Nanobody substitutions against an ArnR1-like winged helix-turn-helix protein

The target was an archaeal ArnR1-like winged helix-turn-helix domain-containing protein.

Target sequence: MVGRREKFQIIDDILNLLMEKGKVKITHILYGSNLSYDRLKVYIEELKENQFIEIVKEKDKTLYKITDKGLKLISETKKFKEMMDAFGI

Starting nanobody, numbered sequentially along the chain: QVQLVESGGSLVQPGGSLRLSCAASGRTFSDYNMGWFRQAPGKEREFVAAIKRYSGSTNYADSAKGRFTLSRDNTKNTVYLQMNSLKPDDTAVYYCAASRGFILSRRGSDYDYWGQGTQVTVSS

Backbone model:
């Protein structure tokens, strides 16, 4: 079933992108991806609703950045993956 | 845009080891997932291994698990494929590929940039 694993990978990639890039416009997140703008907006709204990312207004630009809660999610995911790899799961 | 150049392919005896390198041009290398594919004569191109941008998570074809190790060095814009316990069935042209997808893909069609390939031959 397509959905949960794919959704998680997309969310994780967006958070890691923001951690690497800082604050960026949604078009920068979309660049080179195979997601439509409308599909990406769904993920962005969900991330914002759960407080993993936040909006930063600069002049007339809407930028997105990762929050401390988002950074914690990345860290916890990495630790979980490392533990799974160590036990061969 | 990114340009990829593979190197390190050679003739090696069964059981031997070989390290392939893929050097990328461009300052955005860290924004790419990187993959290795291979194609033997008369066969379709097949997935070997891939490494996710940013997180560094890896995925290996069943034929590569336990024998091949993929790593990347973003400061040198290079990925490495360490191949151990080589078998005649590993004989192929090995291609490096790059993608900006959110998901690490095993499908060649999801990779936008390709190297020229490097020949690996495993024979007595």
């Amino acid at each position: 079933m397509v959905g949960r694993r794919e959704k998680f990978q997309i969310i994780d990639d967006i958070l890691n992108l923001l951690m690497e890039k800082g604050k960026v416009k949604i078009t920068h997140i979309l660049y080179g991806s195979n997601l439509s703008y409308d599909r990406l907006k769904v993920y962005i709204e969900e991330l914002k609703e759960n407080q993993f990312i936040e909006i930063v207004k600069e002049k007339d630009k809407t930028l997105y950045k990762i929050t401390d809660k988002g950074l914690k999610l990345i860290s916890e995911t990495k630790k979980f993956k490392e533990m799974m790899d160590a036990f061969g799961i | 845009q990114v340009q990829l150049v593979e190197s390190g392919g050679s003739l090696v005896q069964p059981g031997g080891s070989l390290r392939l390198s893929c050097a990328a041009s461009g300052r955005t290398f860290s924004d790419y997932n990187m993959g290795w594919f291979r194609q033997a004569p008369g066969k379709e191109r097949e997935f070997v291994a891939a490494i996710k941008r940013y997180s560094g998570s890896t995925n290996y074809a069943d034929s590569a698990k336990g024998r091949f190790t993929l790593s990347r060095d973003n400061t040198k814009n290079t990925v490495y494929l360490q191949m151990n316990s080589l078998k005649p069935d590993d004989t192929a042209v090995y291609y490096c590929a790059a993608s900006r997808g959110f998901i690490l893909s095993r499908r060649g069609s999801d990779y936008d940039y390709w190297g020229q390939g490097t020949q690996v031959t495993v024979s007595s």

All structures and binding outcomes here were computed, and none was measured.

With Ile103Val adopted in CDR3, the binder was predicted to bind about as before. The isoleucine had lain against Glu6, Gln9 and Ile10 on a target helix, and valine, one carbon shorter, kept Gln9 and Ile10 while giving up Glu6. Reaching Glu6 apparently added little, and the starting design remained the running best.

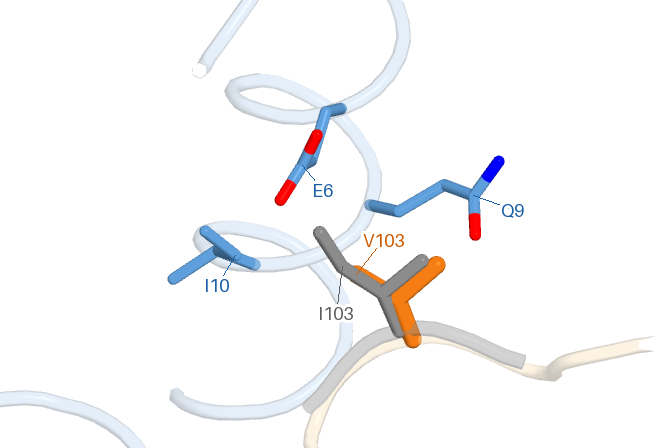
Ile103Val beside target Glu6, Gln9 and Ile10, with the old side chain in gray, the new one in orange and target residues in blue. Only one of the repeated predictions is pictured each time, with dashes for its possible hydrogen bonds; the text follows the consensus of the predictions, so the two can differ.

Introduced into the running best, Gly101Asn produced a gain in predicted binding. This CDR3 glycine had made no consistent contact with the target, whereas asparagine rested against Asn34 in a target loop. A small polar side chain probably suited this polar neighbor and extended the interface. The substitution was carried forward.

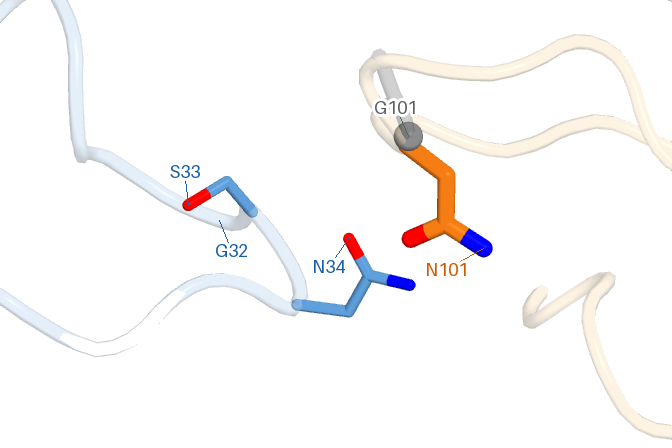
Gly101Asn with target Gly32, Ser33 and Asn34.

Asp31Gly pushed predicted binding sharply downward. The CDR1 aspartate had formed a salt bridge with target Lys21, and without it the binder could not be placed reliably on the target. Loss of the charge pair was the simplest explanation, although glycine might also have loosened the loop.

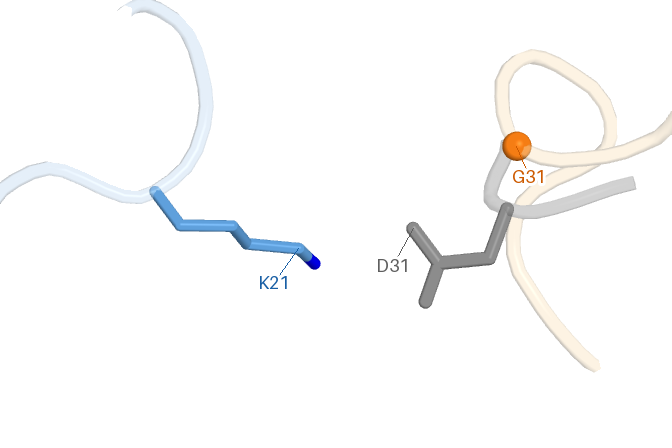
Asp31Gly with target Lys21.

Ser57Arg made modelled binding essentially no different. The CDR2 serine had only grazed target Lys81, and the longer arginine settled against it. Both side chains were positively charged, so repulsion may have cancelled whatever the extra contact offered. The running best kept Ser57.

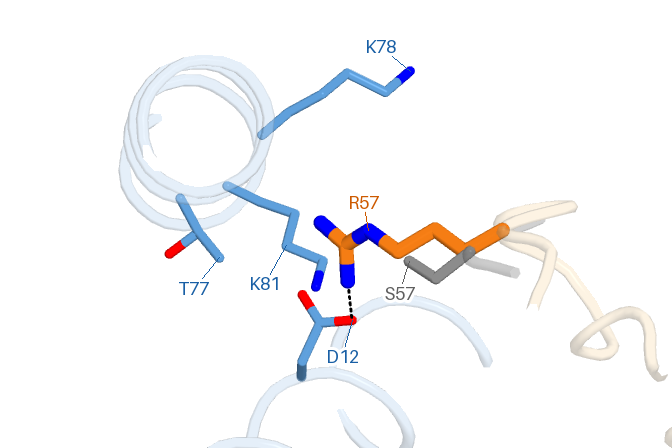
Ser57Arg with target Asp12, Thr77, Lys78 and Lys81.

Ser55Thr/Ile103Val gave a design predicted to bind better than the running best. In CDR2, Thr55 only brushed target Asp12 and Asn16, as serine had, while Val103 again kept target Gln9 and Ile10 and lost Glu6. These contacts did not explain the gain. Valine had been neutral alone, but that was before Asn101 arrived, so neither substitution could take sole credit. Both were carried forward.

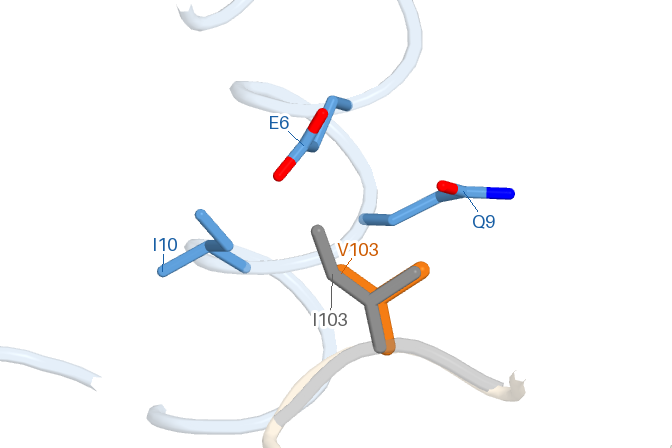
Ile103Val with target Glu6, Gln9 and Ile10.

Once Asp31Thr/Phe102Leu was in place, the binder was predicted to hold the target far more loosely, and its position became uncertain. Threonine lacked the charge that had paired with target Lys21. In CDR3, Phe102 had nestled among target Ile10, Asp13, Ile14, Ile29, Ser33 and Leu35, a largely hydrophobic patch that the smaller leucine might have filled poorly. Either substitution, or both, could have caused the loss.

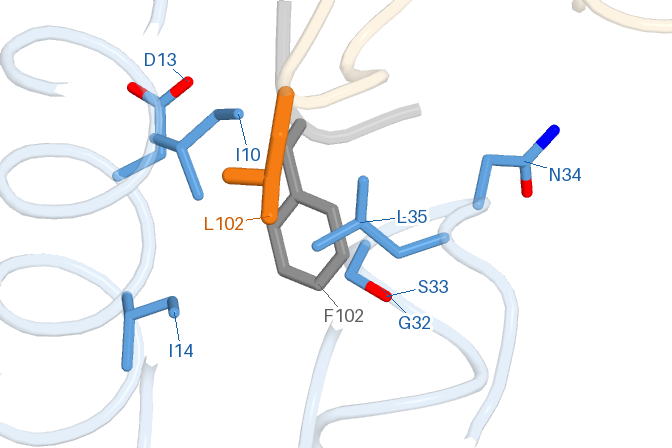
Phe102Leu with target Ile10, Asp13, Ile14 and Gly32 through Leu35.

On its own in the running best, Phe102Ile produced a large loss in predicted binding, and no dependable model of the complex emerged. Isoleucine preserved the hydrophobic character but replaced a broad, flat ring with a smaller side chain branched near the backbone. The patch around target Ile10, Ile14, Ile29 and Leu35 therefore seemed to need a particular size and shape as well as a nonpolar partner.

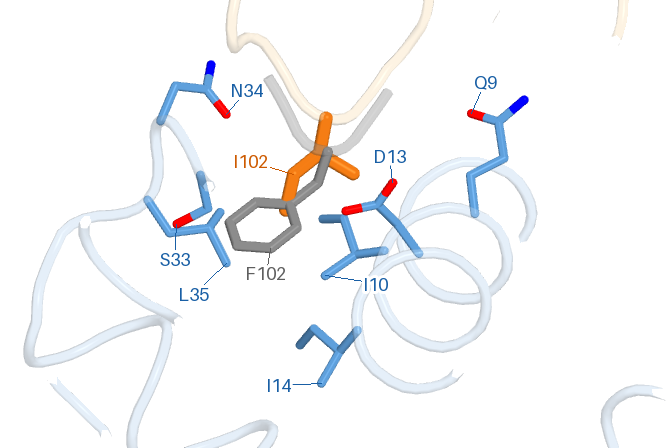
Phe102Ile with target Gln9, Ile10, Asp13, Ile14 and Ser33 through Leu35.

Arg53Gln drove computed binding steeply downward. The CDR2 arginine had made a salt bridge with Asp13 on a target helix, and the variant had no convincing bound arrangement. Glutamine could still donate hydrogen bonds but was shorter and neutral, which suggested that the charge or reach of arginine mattered here.

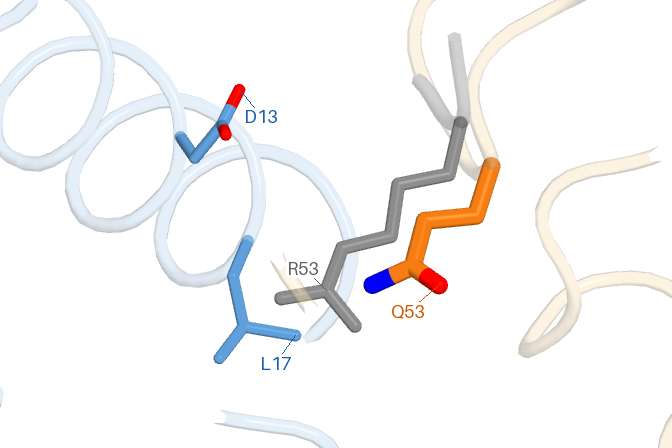
Arg53Gln with target Asp13 and Leu17.

Lys52Asn made predicted binding much weaker, leaving the binder's placement in doubt. This CDR2 lysine had lain against target Asp13 and formed its own salt bridge to it, which a short, uncharged asparagine could not reproduce. Binder Lys52 and Arg53 thus appeared to grip the same carboxylate together, with neither able to cover for the other.

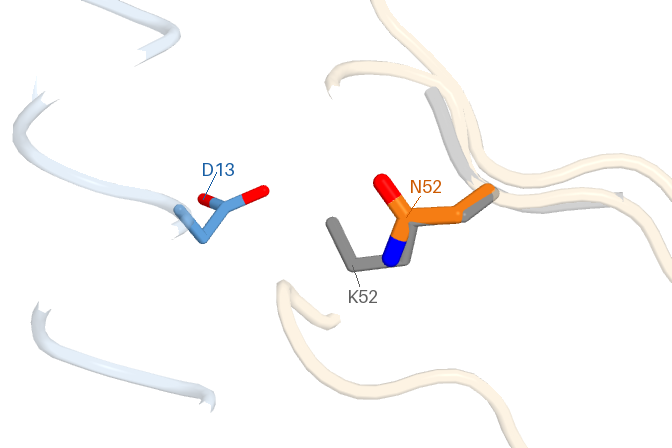
Lys52Asn with target Asp13, the variant overlaid on the earlier design's pose.

With Asp31Ser/Tyr54Phe, the prediction was for a far poorer binder than the running best, with no trustworthy geometry to inspect. Serine removed the charge facing target Lys21, while phenylalanine removed the hydroxyl from a CDR2 ring that had rested along target Asp13, Asn16, Leu17 and Glu20. The earlier Asp31Gly result made the lost salt bridge a plausible cause, but the hydroxyl's contribution could not be separated out.

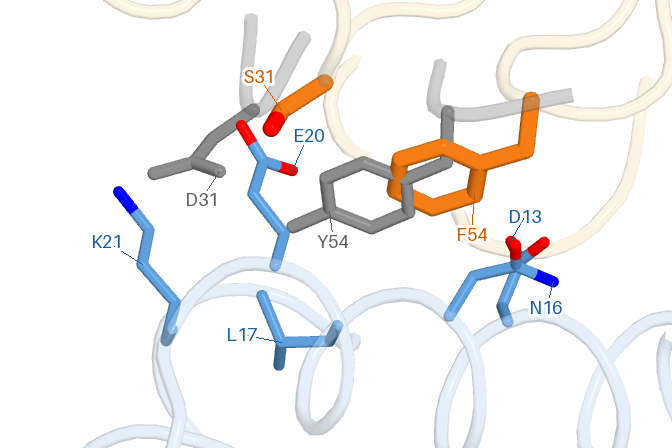
Asp31Ser/Tyr54Phe with target Asp13, Asn16, Leu17, Glu20 and Lys21.

After Thr55Ser/Val103Leu was introduced, the modelled binder held the target more loosely. Ser55 skimmed target Asp12 and Asn16 much as threonine had, and Leu103 regained target Glu6 while keeping Gln9 and Ile10. The contacts offered no clear reason for the loss. Both substitutions removed a beta-branched side chain, which might have affected loop shape, but their effects were not separated. Thr55 and Val103 stayed.

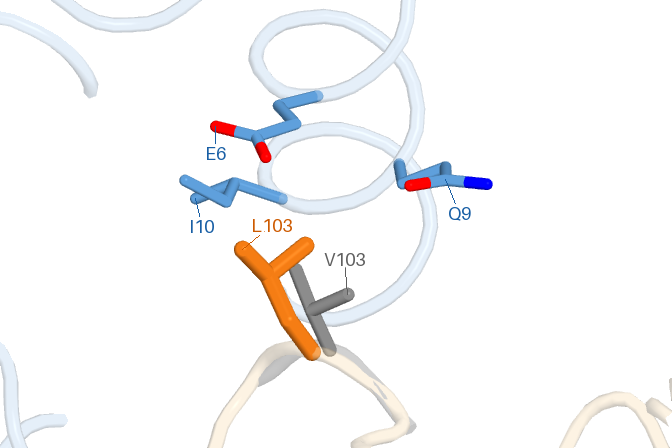
Val103Leu with target Glu6, Gln9 and Ile10.

Placed in the running best, Asp112Arg produced a gain in computed binding. This CDR3 position made only glancing contact with target Gly32 both before and after, so direct contacts did not account for the result. Reversing the charge may have altered longer-range electrostatics or the way CDR3 was held. Arg112 joined Thr55, Asn101 and Val103 in the running best.

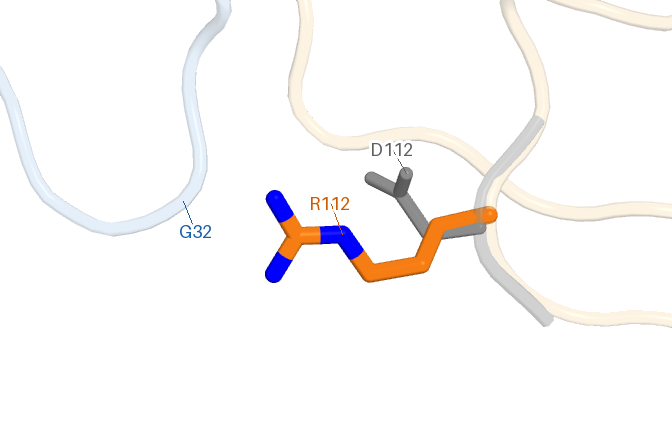
Asp112Arg with target Gly32.

Arg100Glu/Phe102Tyr sent predicted binding far downward, and the complex could no longer be modelled with confidence. In CDR3, Arg100 had leaned on target Tyr31 and Gly32 and by this stage also formed a hydrogen bond to the Tyr31 backbone. Glutamate shortened that side chain and reversed its charge, while tyrosine added a hydroxyl to the ring that had occupied the hydrophobic patch. Burying that hydroxyl could have been costly, but neither substitution was tested alone.

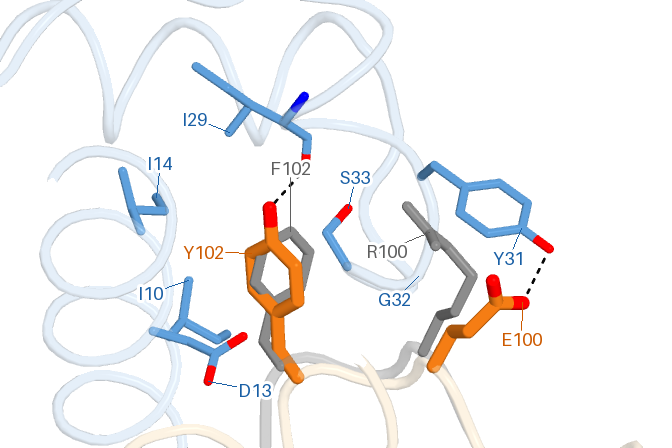
Arg100Glu/Phe102Tyr with target Ile10, Asp13, Ile14, Ile29 and Tyr31 through Ser33.

Arg100Leu left predicted binding about the same. Leucine lost the hydrogen bond to the backbone of target Tyr31 but still covered Tyr31 and Gly32. Contact with this loop seemed to be enough without a positive charge, or perhaps the added nonpolar surface made up for the missing bond. The running best retained Arg100.

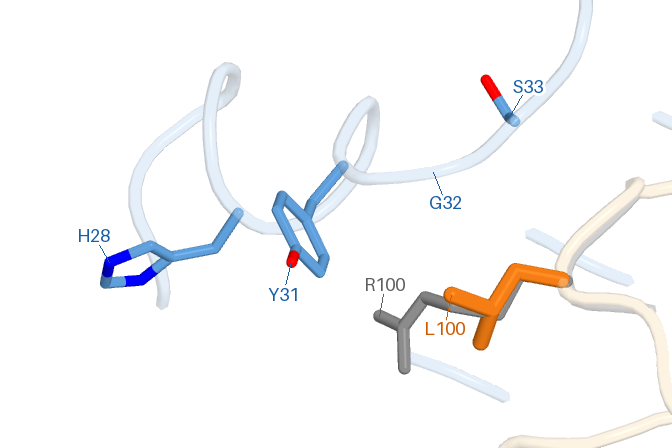
Arg100Leu with target His28, Tyr31, Gly32 and Ser33.

Phe102Glu yielded what was expected to be a much poorer binder than the running best. Glutamate still touched target Ile10, Asp13, Ser33 and Leu35 and made hydrogen bonds to Ser33 and the Asn34 backbone, but it lost Ile14 and Ile29 and brought a negative charge close to Asp13. The binder also shifted: its Asn101 lost a hydrogen bond to the backbone of target Asn34, and its Val103 came away from target Ile10. The new polar bonds apparently could not repay the repulsion and the lost hydrophobic contact.

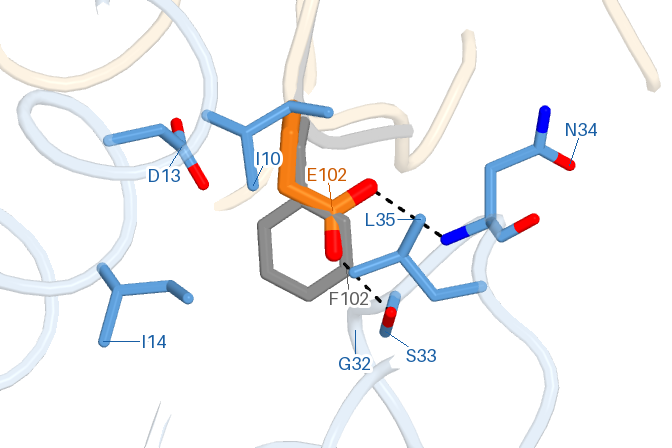
Phe102Glu with target Ile10, Asp13, Ile14 and Gly32 through Leu35.

With Ser30Thr/Lys52Asp adopted, the binder was predicted to bind far more loosely and had no well-defined place on the target. Ser30 in CDR1 had made no lasting contact, whereas Lys52 had paired with target Asp13, which an aspartate would tend to repel. That reversal was the likelier cause, in line with Lys52Asn, although a contribution from Thr30 could not be excluded.

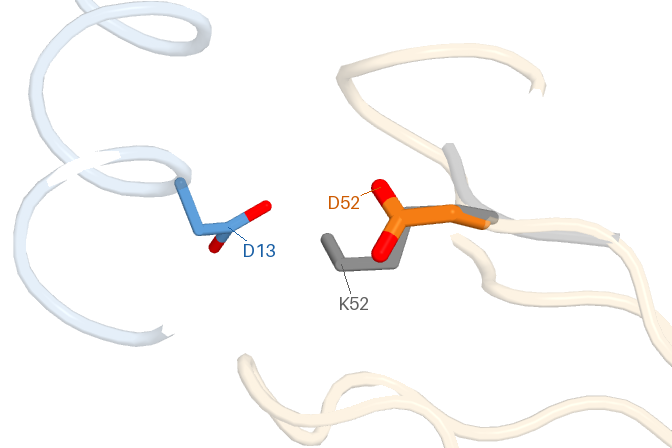
Lys52Asp with target Asp13, the variant overlaid on the earlier design's pose.

Introduced into the running best, Lys52His/Asn101Ala produced a large loss in predicted binding, and the resulting model was too uncertain to show contacts. Histidine, shorter than lysine and mostly uncharged at neutral pH, was probably a poor partner for target Asp13. Alanine trimmed back the residue that had touched target Asn34 and bonded to its backbone. Earlier designs had implicated both positions, so both may have contributed.

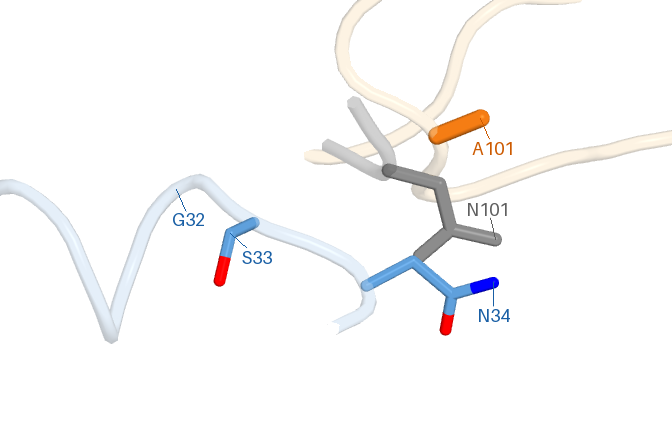
Asn101Ala with target Gly32, Ser33 and Asn34.

The best design overall carried Ser55Thr/Gly101Asn/Ile103Val/Asp112Arg. It was predicted to bind far better than the starting nanobody, with moderate confidence in the modelled interface.

Final sequence: QVQLVESGGSLVQPGGSLRLSCAASGRTFSDYNMGWFRQAPGKEREFVAAIKRYTGSTNYADSAKGRFTLSRDNTKNTVYLQMNSLKPDDTAVYYCAASRNFVLSRRGSDYRYWGQGTQVTVSS

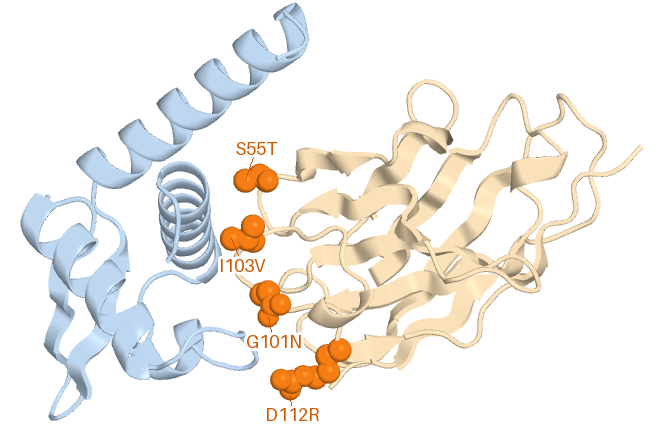
The whole final complex, with the target in pale blue, the binder in pale orange and the side chains that differ from the start as orange spheres.

The predictions favored a binder built around a hydrophobic anchor and matched charges. Binder Phe102 supplied the anchor among target Ile10, Ile14, Ile29 and Leu35. Binder Lys52 and Arg53 offered long, positive side chains to target Asp13, and binder Asp31 offered a negative one to target Lys21. Binder Tyr54 laid an aromatic ring along the target helix from Asp13 to Glu20, though its importance was never tested alone.

Around that core, the predictions favored asparagine over glycine at binder position 101, against target Asn34, and accepted either arginine or leucine at 100, against target Tyr31 and Gly32. Valine sufficed at 103 for target Gln9 and Ile10, and was favored together with Thr55. Arg112 also helped, for reasons the contacts did not reveal. Extra contact with target Glu6 or Lys81 brought no evident benefit. Above all, the predictions argued against removing the charge at binder positions 31, 52 or 53, and against trading Phe102 for a smaller aliphatic or an acidic side chain.